Q: What chemical problem does this site pose for a binder?

A: The target, an RNase H family protein from Mycoplasmopsis pullorum, presents helices and adjoining strands where greasy side chains lie among charged ones. A binder has to cover the former without leaving the latter short of water or polar partners. All structures and binding outcomes here are computed, and none has been measured.

Q: The target sequence is: MNKDEINKNIESRIANLKDGEVIAFIDGSSKLIDKSRSIYAYGLILKTNKEQNTFSEVFDDSLTIYRNVAGEIRAAVQAIAWAIKNNKRKLILFFDYIGIQKWITKEWDAKNALTKSYVKEVTRILNLIDIEFIHVKSHSGIKYHNQADKLAKKALQKHILEHAR

The starting minibinder, 76 residues long, is: RRPRLDLRELFDYLRSAIERGEDGLLWFFARQFDDEEEYADFMLRLFRASGYELSDEDAEEVKGMLREIFRAKKAQ

Modelled complex:
């Protein structure tokens, strides 16, 4: 399936969203800010049948060692939290890093601080929402995934400029 | 098999969030509220809906910790 067909199918899916459904596109990014230290961020686009919301946030904590994966996990958690807060029964999550799904389904063992936290937090609320995981392959050209990537990168750029002074 | 939800685990989770100040689910929910009591009430309902059995006394202690989390997040 080529890029245009994939994006057409996604637009059709968005057009047919029900009141209790939300689609999320997530991506994480990281940037080295000196020789041994990086920061990370996420971009998140949420689409319902009535509106679009975007989120981005930058982090400089101990999880920065996990780079862009930490960002993507943060976005996944934020998407789930938003969906539950806004009374959505179903979240359709487009994600790049396969661990987003495999740790939740228990196909992979969560062994580090980042992944243990992800599983621990999400497991508490999984019974409150149905999540459909849609893996986005690298270089597929998905429009909204590219936009989520740009949100993360813009957040990093802004943060670096603000703290360079 | 789904493990039973342990009240001690919930208290430890909330205390850890207060002590470490790490961003996560509790803080992502907090950013969606302007009012501390709305946040605490919502989170309590969420925990009960997910399966935690809380007495009125335990619920008040949980809400106390949720208020601390909310204040810490909004002070950032």
């Amino acid at each position: 399936m080529n890029k245009d067909e994939i994006n057409k199918n996604i637009e059709s899916r968005i057009a047919n969203l029900k009141d209790g459904e939300v689609i999320a596109f997530i991506d994480g990014s990281s940037k080295l800010i000196d020789k041994s230290r990086s920061i990370y961020a996420y971009g998140l686009i949420l689409k319902t049948n009535k509106e679009q919301n975007t989120f981005s946030e930058v982090f400089d904590d101990s999880l920065t060692i996990y780079r862009n994966v930490a960002g993507e996990i943060r976005a996944a958690v934020q998407a789930i939290a938003w969906a539950i807060k806004n009374n959505k029964r179903k979240l359709i999550l487009f994600f790049d890093y396969i661990g987003i799904q495999k740790w939740i389904t228990k196909e992979w063992d969560a062994k580090n601080a980042l992944t243990k936290s992800y599983v621990k937090e999400v497991t508490r609320i999984l019974n409150l929402i149905d999540i459909e995981f849609i893996h986005v392959k690298s270089h597929s050209g998905i429009k909204y995934h590219n936009q989520a990537d740009k949100l993360a990168k813009k957040a990093l750029q802004k943060h670096i400029l603000e703290h360079a002074r | 098999r789904r493990p039973r939800l342990d009240l001690r685990e919930l208290f430890d989770y909330l205390r850890s969030a207060i002590e470490r100040g790490e961003d996560g689910l509790l803080w992502f929910f907090a950013r969606q509220f302007d009012d501390e009591e709305e946040y605490a009430d919502f989170m309590l309902r969420l925990f009960r809906a997910s399966g935690y059995e809380l007495s009125d006394e335990d619920a008040e202690e949980v809400k106390g910790m949720l208020r601390e989390i909310f204040r810490a997040k909004k002070a950032q």

With methionine in place of binder Arg2 and histidine in place of Phe28, is binding predicted to improve?

A: Yes, greatly, and this variant becomes the incumbent, the design to beat. In the binder's second helix, Phe28 rests against target Phe59, Arg74, Val77 and Gln78. His28 gives up Phe59, keeps the rest and hydrogen-bonds to Arg74 and Gln78, so a polar ring plausibly suits this mixed surface. Met2, in a loop, lies against target Asn127, which Arg2 only grazes. The credit cannot be divided between the edits.

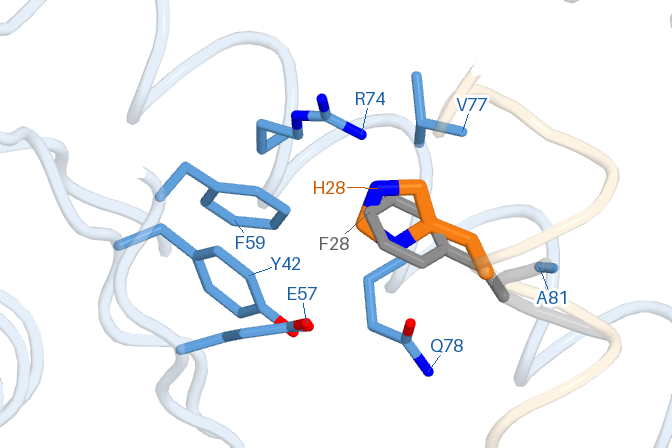
Histidine in place of binder Phe28 near target Arg74, Val77 and Gln78, with the old side chain gray, the new one orange and target residues blue. The close-ups each come from a single predicted structure, whose polar contacts are dashed; some don't hold up in repeat predictions, and the text doesn't count them.

Q: Does isoleucine in place of Ser50 weaken the modelled interaction?

A: Yes, severely. Ser50, in the third helix, just brushes target Arg124, Asn127 and Leu128. With isoleucine, no reliable bound arrangement emerges. A bulky, branched side chain may not fit here.

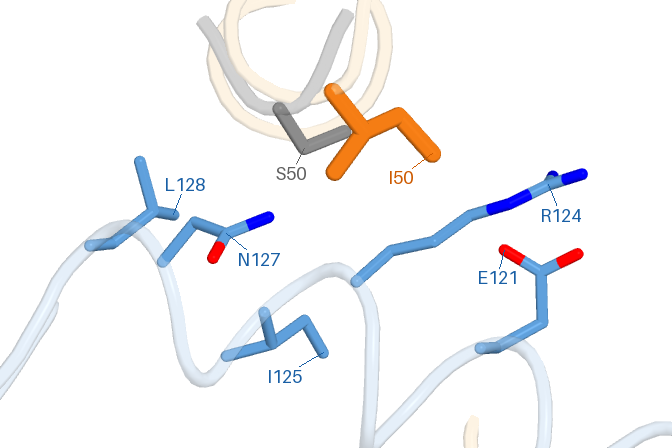
Isoleucine in place of binder Ser50, near target Arg124, Asn127 and Leu128.

Q: Is the variant with arginine in place of Glu9 a stronger or weaker predicted binder than the incumbent?

A: A weaker one. Glu9, in the first helix, forms a salt bridge with target Arg124, whereas Arg9 finds no lasting partner. Losing the charge pair is the likely cost.

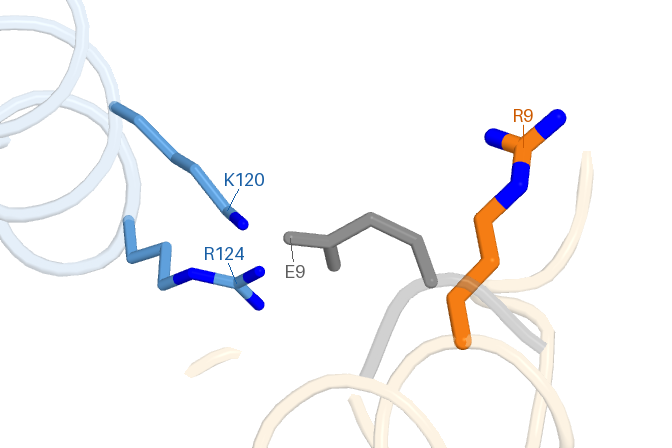
Arginine in place of binder Glu9, near target Lys120 and Arg124.

Q: Does glutamine in place of His28 improve computed binding?

A: No, it declines sharply. Gln28 still hydrogen-bonds to target Arg74 and Gln78, and adds a bond to the Arg74 backbone, but loses the close packing against Val77 and Gln78. Hydrogen bonds alone seem insufficient without the ring's flat surface.

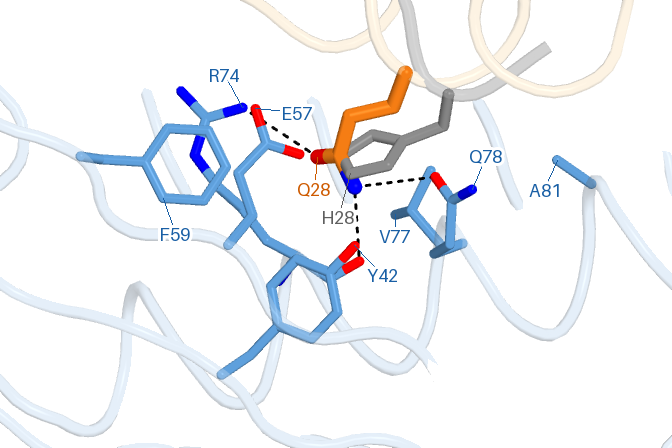
Glutamine in place of binder His28, near target Arg74, Val77 and Gln78.

Q: Do arginine in place of Tyr13 and tyrosine in place of Phe29 weaken the predicted interaction?

A: Yes, drastically, leaving no trustworthy model of the complex. Tyr13, in the first helix, hydrogen-bonds to target Glu121 and lies across it and Arg124. Phe29, in the second, covers target Ala81 and Ile84. A positive charge beside Arg124 or a hydroxyl on that nonpolar patch could each be responsible.

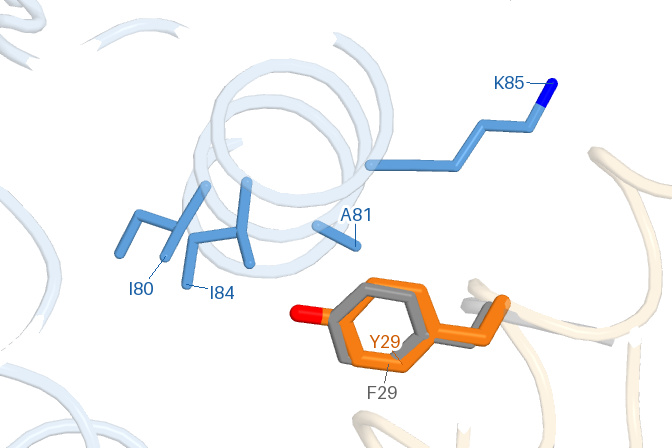
Tyrosine in place of binder Phe29, near target Ala81, Ile84 and Lys85.

Q: Is phenylalanine in place of Leu25 expected to give a stronger binder or a weaker one?

A: Neither; it is about equivalent, so Leu25 stays. This second-helix leucine touches target Val77, Glu121 and Ile125. Phe25 also reaches Ile80, Ala81 and Val122, but binder Leu46 loses its contact with Ile125. Gains and losses may cancel.

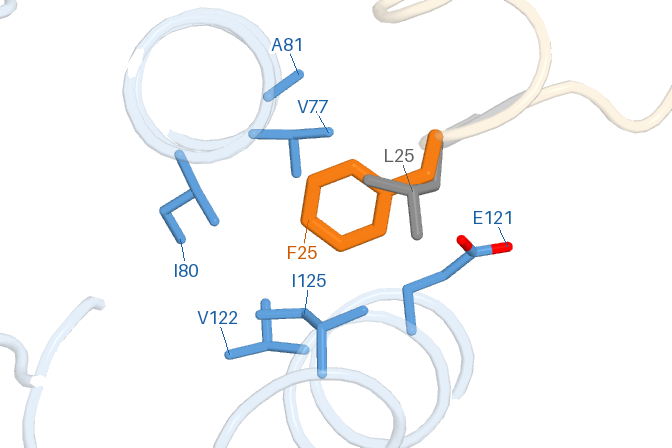
Phenylalanine in place of binder Leu25, near target Val77, Ile80, Ala81 and Ile125.

Q: With glycine in place of Arg31 and leucine in place of Ser50, does modelled binding improve?

A: No, it falls steeply, and the binder has no dependable placement. Arg31, in the second helix, forms a salt bridge with target Glu57, hydrogen-bonds to Tyr42 and leans on Gln78. Glycine offers none of this and tends to loosen helices, while leucine again puts bulk at position 50. Either could do the damage.

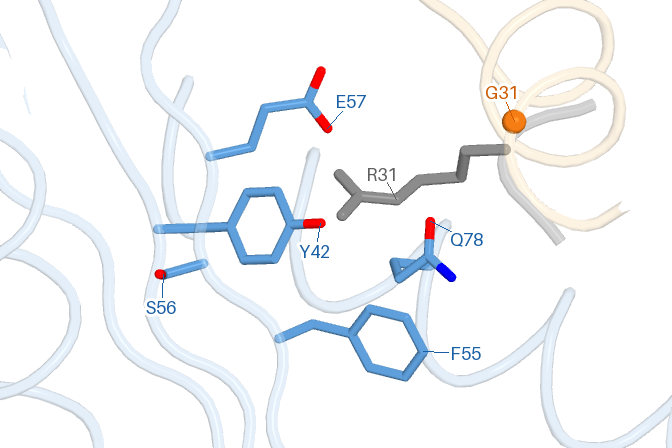
Glycine in place of binder Arg31, with the variant laid onto the earlier design's pose near target Tyr42, Glu57 and Gln78.

Q: Do glutamine in place of Glu9 and phenylalanine in place of Leu46 weaken the computed interaction?

A: Yes, they weaken it. Neutral Gln9 loses the salt bridge to target Arg124. In the third helix, Phe46 keeps leucine's contacts with target Ile125 and Leu128 and adds Ile84. The result fits a need for negative charge at position 9, though the phenylalanine's own effect is unresolved.

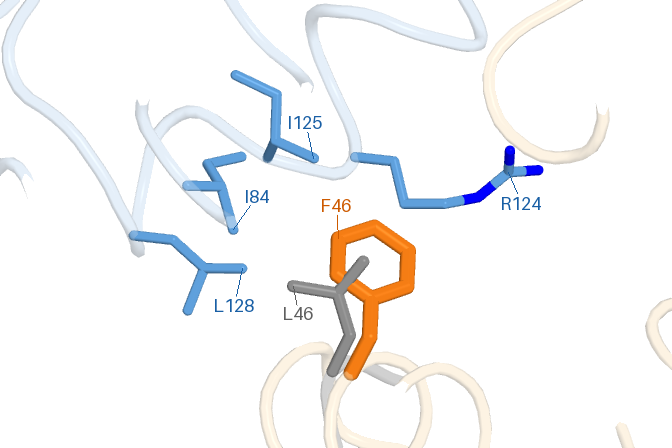
Phenylalanine in place of binder Leu46, near target Ile84, Ile125 and Leu128.

Q: Does phenylalanine in place of Gln32 make a stronger or weaker predicted binder?

A: A much weaker one. Gln32, in the second helix, nestles against target Trp82 and Lys85. The variant has no convincing bound structure, so the cause is uncertain, but a rigid ring may fit poorly where a flexible amide sits.

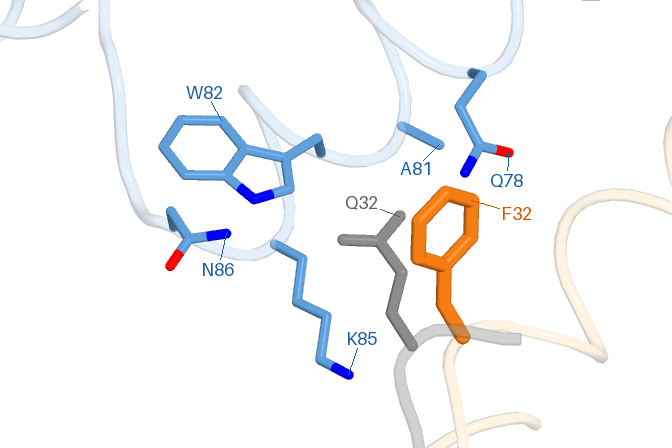
Phenylalanine in place of binder Gln32, near target Trp82 and Lys85.

Q: Is binding expected to improve with valine in place of Asp23 and glycine in place of Gln32?

A: No, it declines greatly. Asp23, in the loop before the second helix, forms a salt bridge with target Arg74, although it also sits near negatively charged Asp61. Val23 retains only a backbone hydrogen bond to Arg74. Gly32 loses target Trp82 and scarcely reaches Lys85. Both losses could contribute.

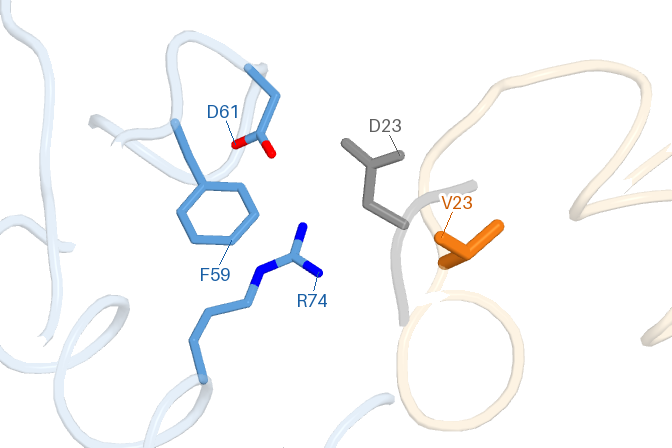
Valine in place of binder Asp23, near target Asp61 and Arg74.

Q: Do glutamate in place of Asp23 and tyrosine in place of Arg31 weaken the modelled interaction?

A: Yes, by a wide margin. Glu23 has aspartate's charge but makes no steady contact with target Arg74, perhaps because of its extra length. Tyr31 only skims target Glu57 and Gln78, without arginine's bond to Tyr42. Each position loses its salt bridge, so neither can be singled out.

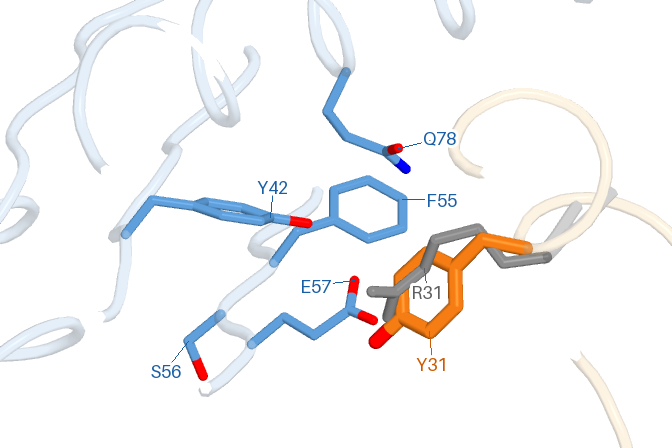
Tyrosine in place of binder Arg31, near target Tyr42, Glu57 and Gln78.

Q: With methionine in place of Tyr13 and glutamine in place of Arg31, is the predicted binder stronger or weaker?

A: Far weaker. Met13 loses tyrosine's hold on target Glu121 and hardly meets Arg124. Gln31 hydrogen-bonds to target Gln78 but abandons Glu57 and Tyr42. The new bond apparently cannot make up for losing a ring and a charge together.

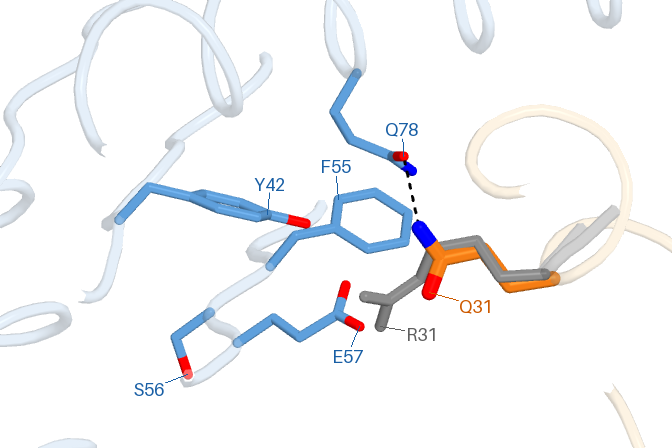
Glutamine in place of binder Arg31, near target Tyr42, Glu57 and Gln78.

Q: Does leucine in place of Gly24 improve computed binding?

A: Yes, it improves, and this variant becomes the incumbent, keeping Met2 and His28. Gly24, early in the second helix, makes only glancing contact with target Arg74 and Glu121. Leu24 settles against Arg74, Val77, Ser117 and Tyr118, and its backbone hydrogen-bonds to Glu121. It probably fills vacant space and may steady the helix, outweighing the loss of binder Asp23's backbone bond to Arg74.

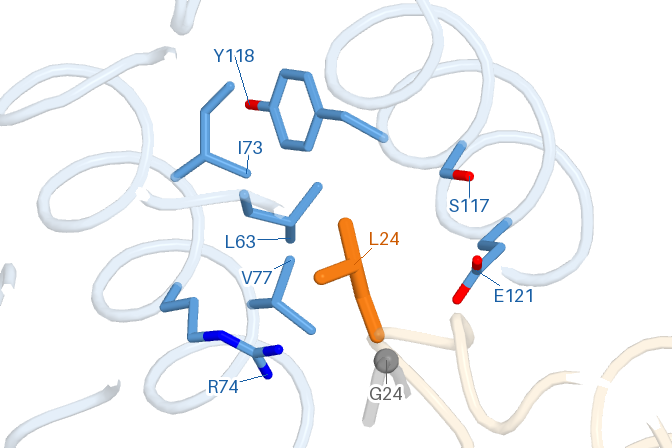
Leucine in place of binder Gly24, near target Arg74, Val77, Ser117 and Tyr118.

Q: Do glycine in place of Tyr13 and serine in place of Ala49 weaken the predicted interaction?

A: Yes, it is weaker. Gly13 loses tyrosine's contacts with target Glu121 and Arg124. In the third helix, Ala49 lightly touches target Asn127 and Leu128, while Ser49 makes a backbone hydrogen bond to Asn127. The missing ring is a plausible cause, but it is not isolated.

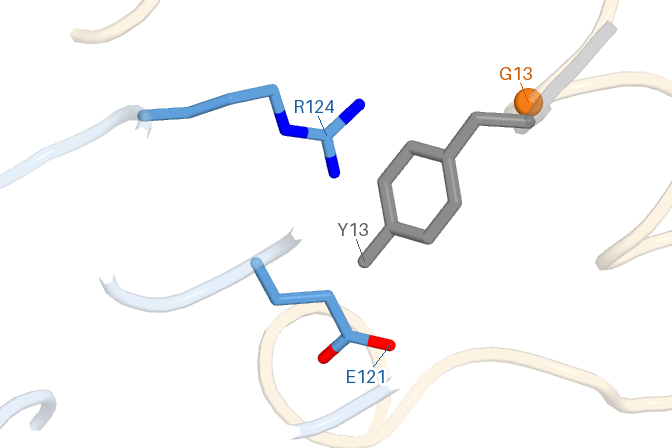
Glycine in place of binder Tyr13, near target Glu121 and Arg124.

Q: Is tryptophan in place of Tyr13 expected to bind more strongly or more weakly than the incumbent?

A: Neither; it is on a par, and Tyr13 stays. Trp13 lacks the hydrogen bond to target Glu121 but still covers it and Arg124. That suggests aromatic packing matters more here than the hydroxyl.

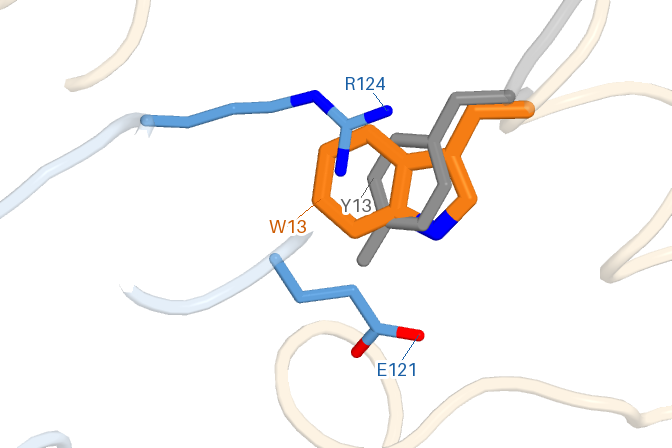
Tryptophan in place of binder Tyr13, near target Glu121 and Arg124.

Q: With valine in place of Leu26 and serine in place of Arg31, does modelled binding improve?

A: No, it declines. Leu26, in the second helix, brushes target Glu121, and Val26 has no consistent contact. Ser31 trades the Glu57 salt bridge for a hydrogen bond to target Gln78. Binder Lys73 now pairs with Glu57, seemingly without making good the losses. Valine's poorer fit to helices could also contribute.

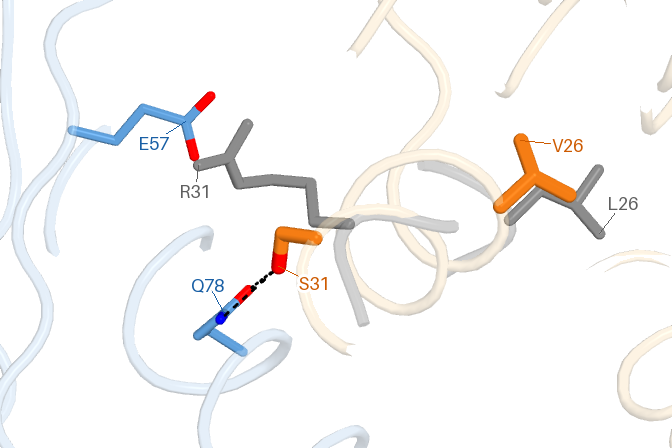
Serine in place of binder Arg31 and valine in place of Leu26, with target Glu57 and Gln78.

Q: Which design comes out best overall?

A: The one carrying Met2, Leu24 and His28. It is predicted to bind far better than the starting design, with a confidently modelled interface.

Its sequence is: RMPRLDLRELFDYLRSAIERGEDLLLWHFARQFDDEEEYADFMLRLFRASGYELSDEDAEEVKGMLREIFRAKKAQ

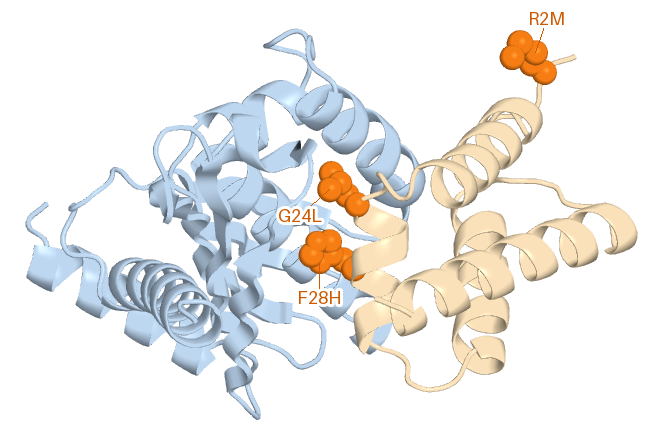
The whole final complex, with the target pale blue, the binder pale orange and side chains that differ from the start as orange spheres.

Q: What does this target want from a binder?

A: The predictions favor a second helix that combines nonpolar packing with well-placed polar groups. That means leucine at binder position 24 against target Val77 and Tyr118, leucine or phenylalanine at 25 against Ile125, and histidine at 28, whose ring both packs and hydrogen-bonds around Arg74 and Gln78. Phe29 covers target Ala81 and Ile84, and Gln32 fits against Trp82 and Lys85.

Around this core, they favor an acid at binder position 9 for target Arg124, an aromatic ring at 13 across Glu121 and Arg124, and arginine at 31 for Glu57, although Arg31 is only ever replaced alongside another edit. In the third helix, Leu46 covers target Ile125 and Leu128, and position 50 appears to need a small side chain.

They disfavor bulky hydrophobic residues at 50, phenylalanine at 32, glutamine at 28 and losing the negative charge at 9. Added bulk looks useful where there is room for it, and extra contacts alone do not ensure better predicted binding.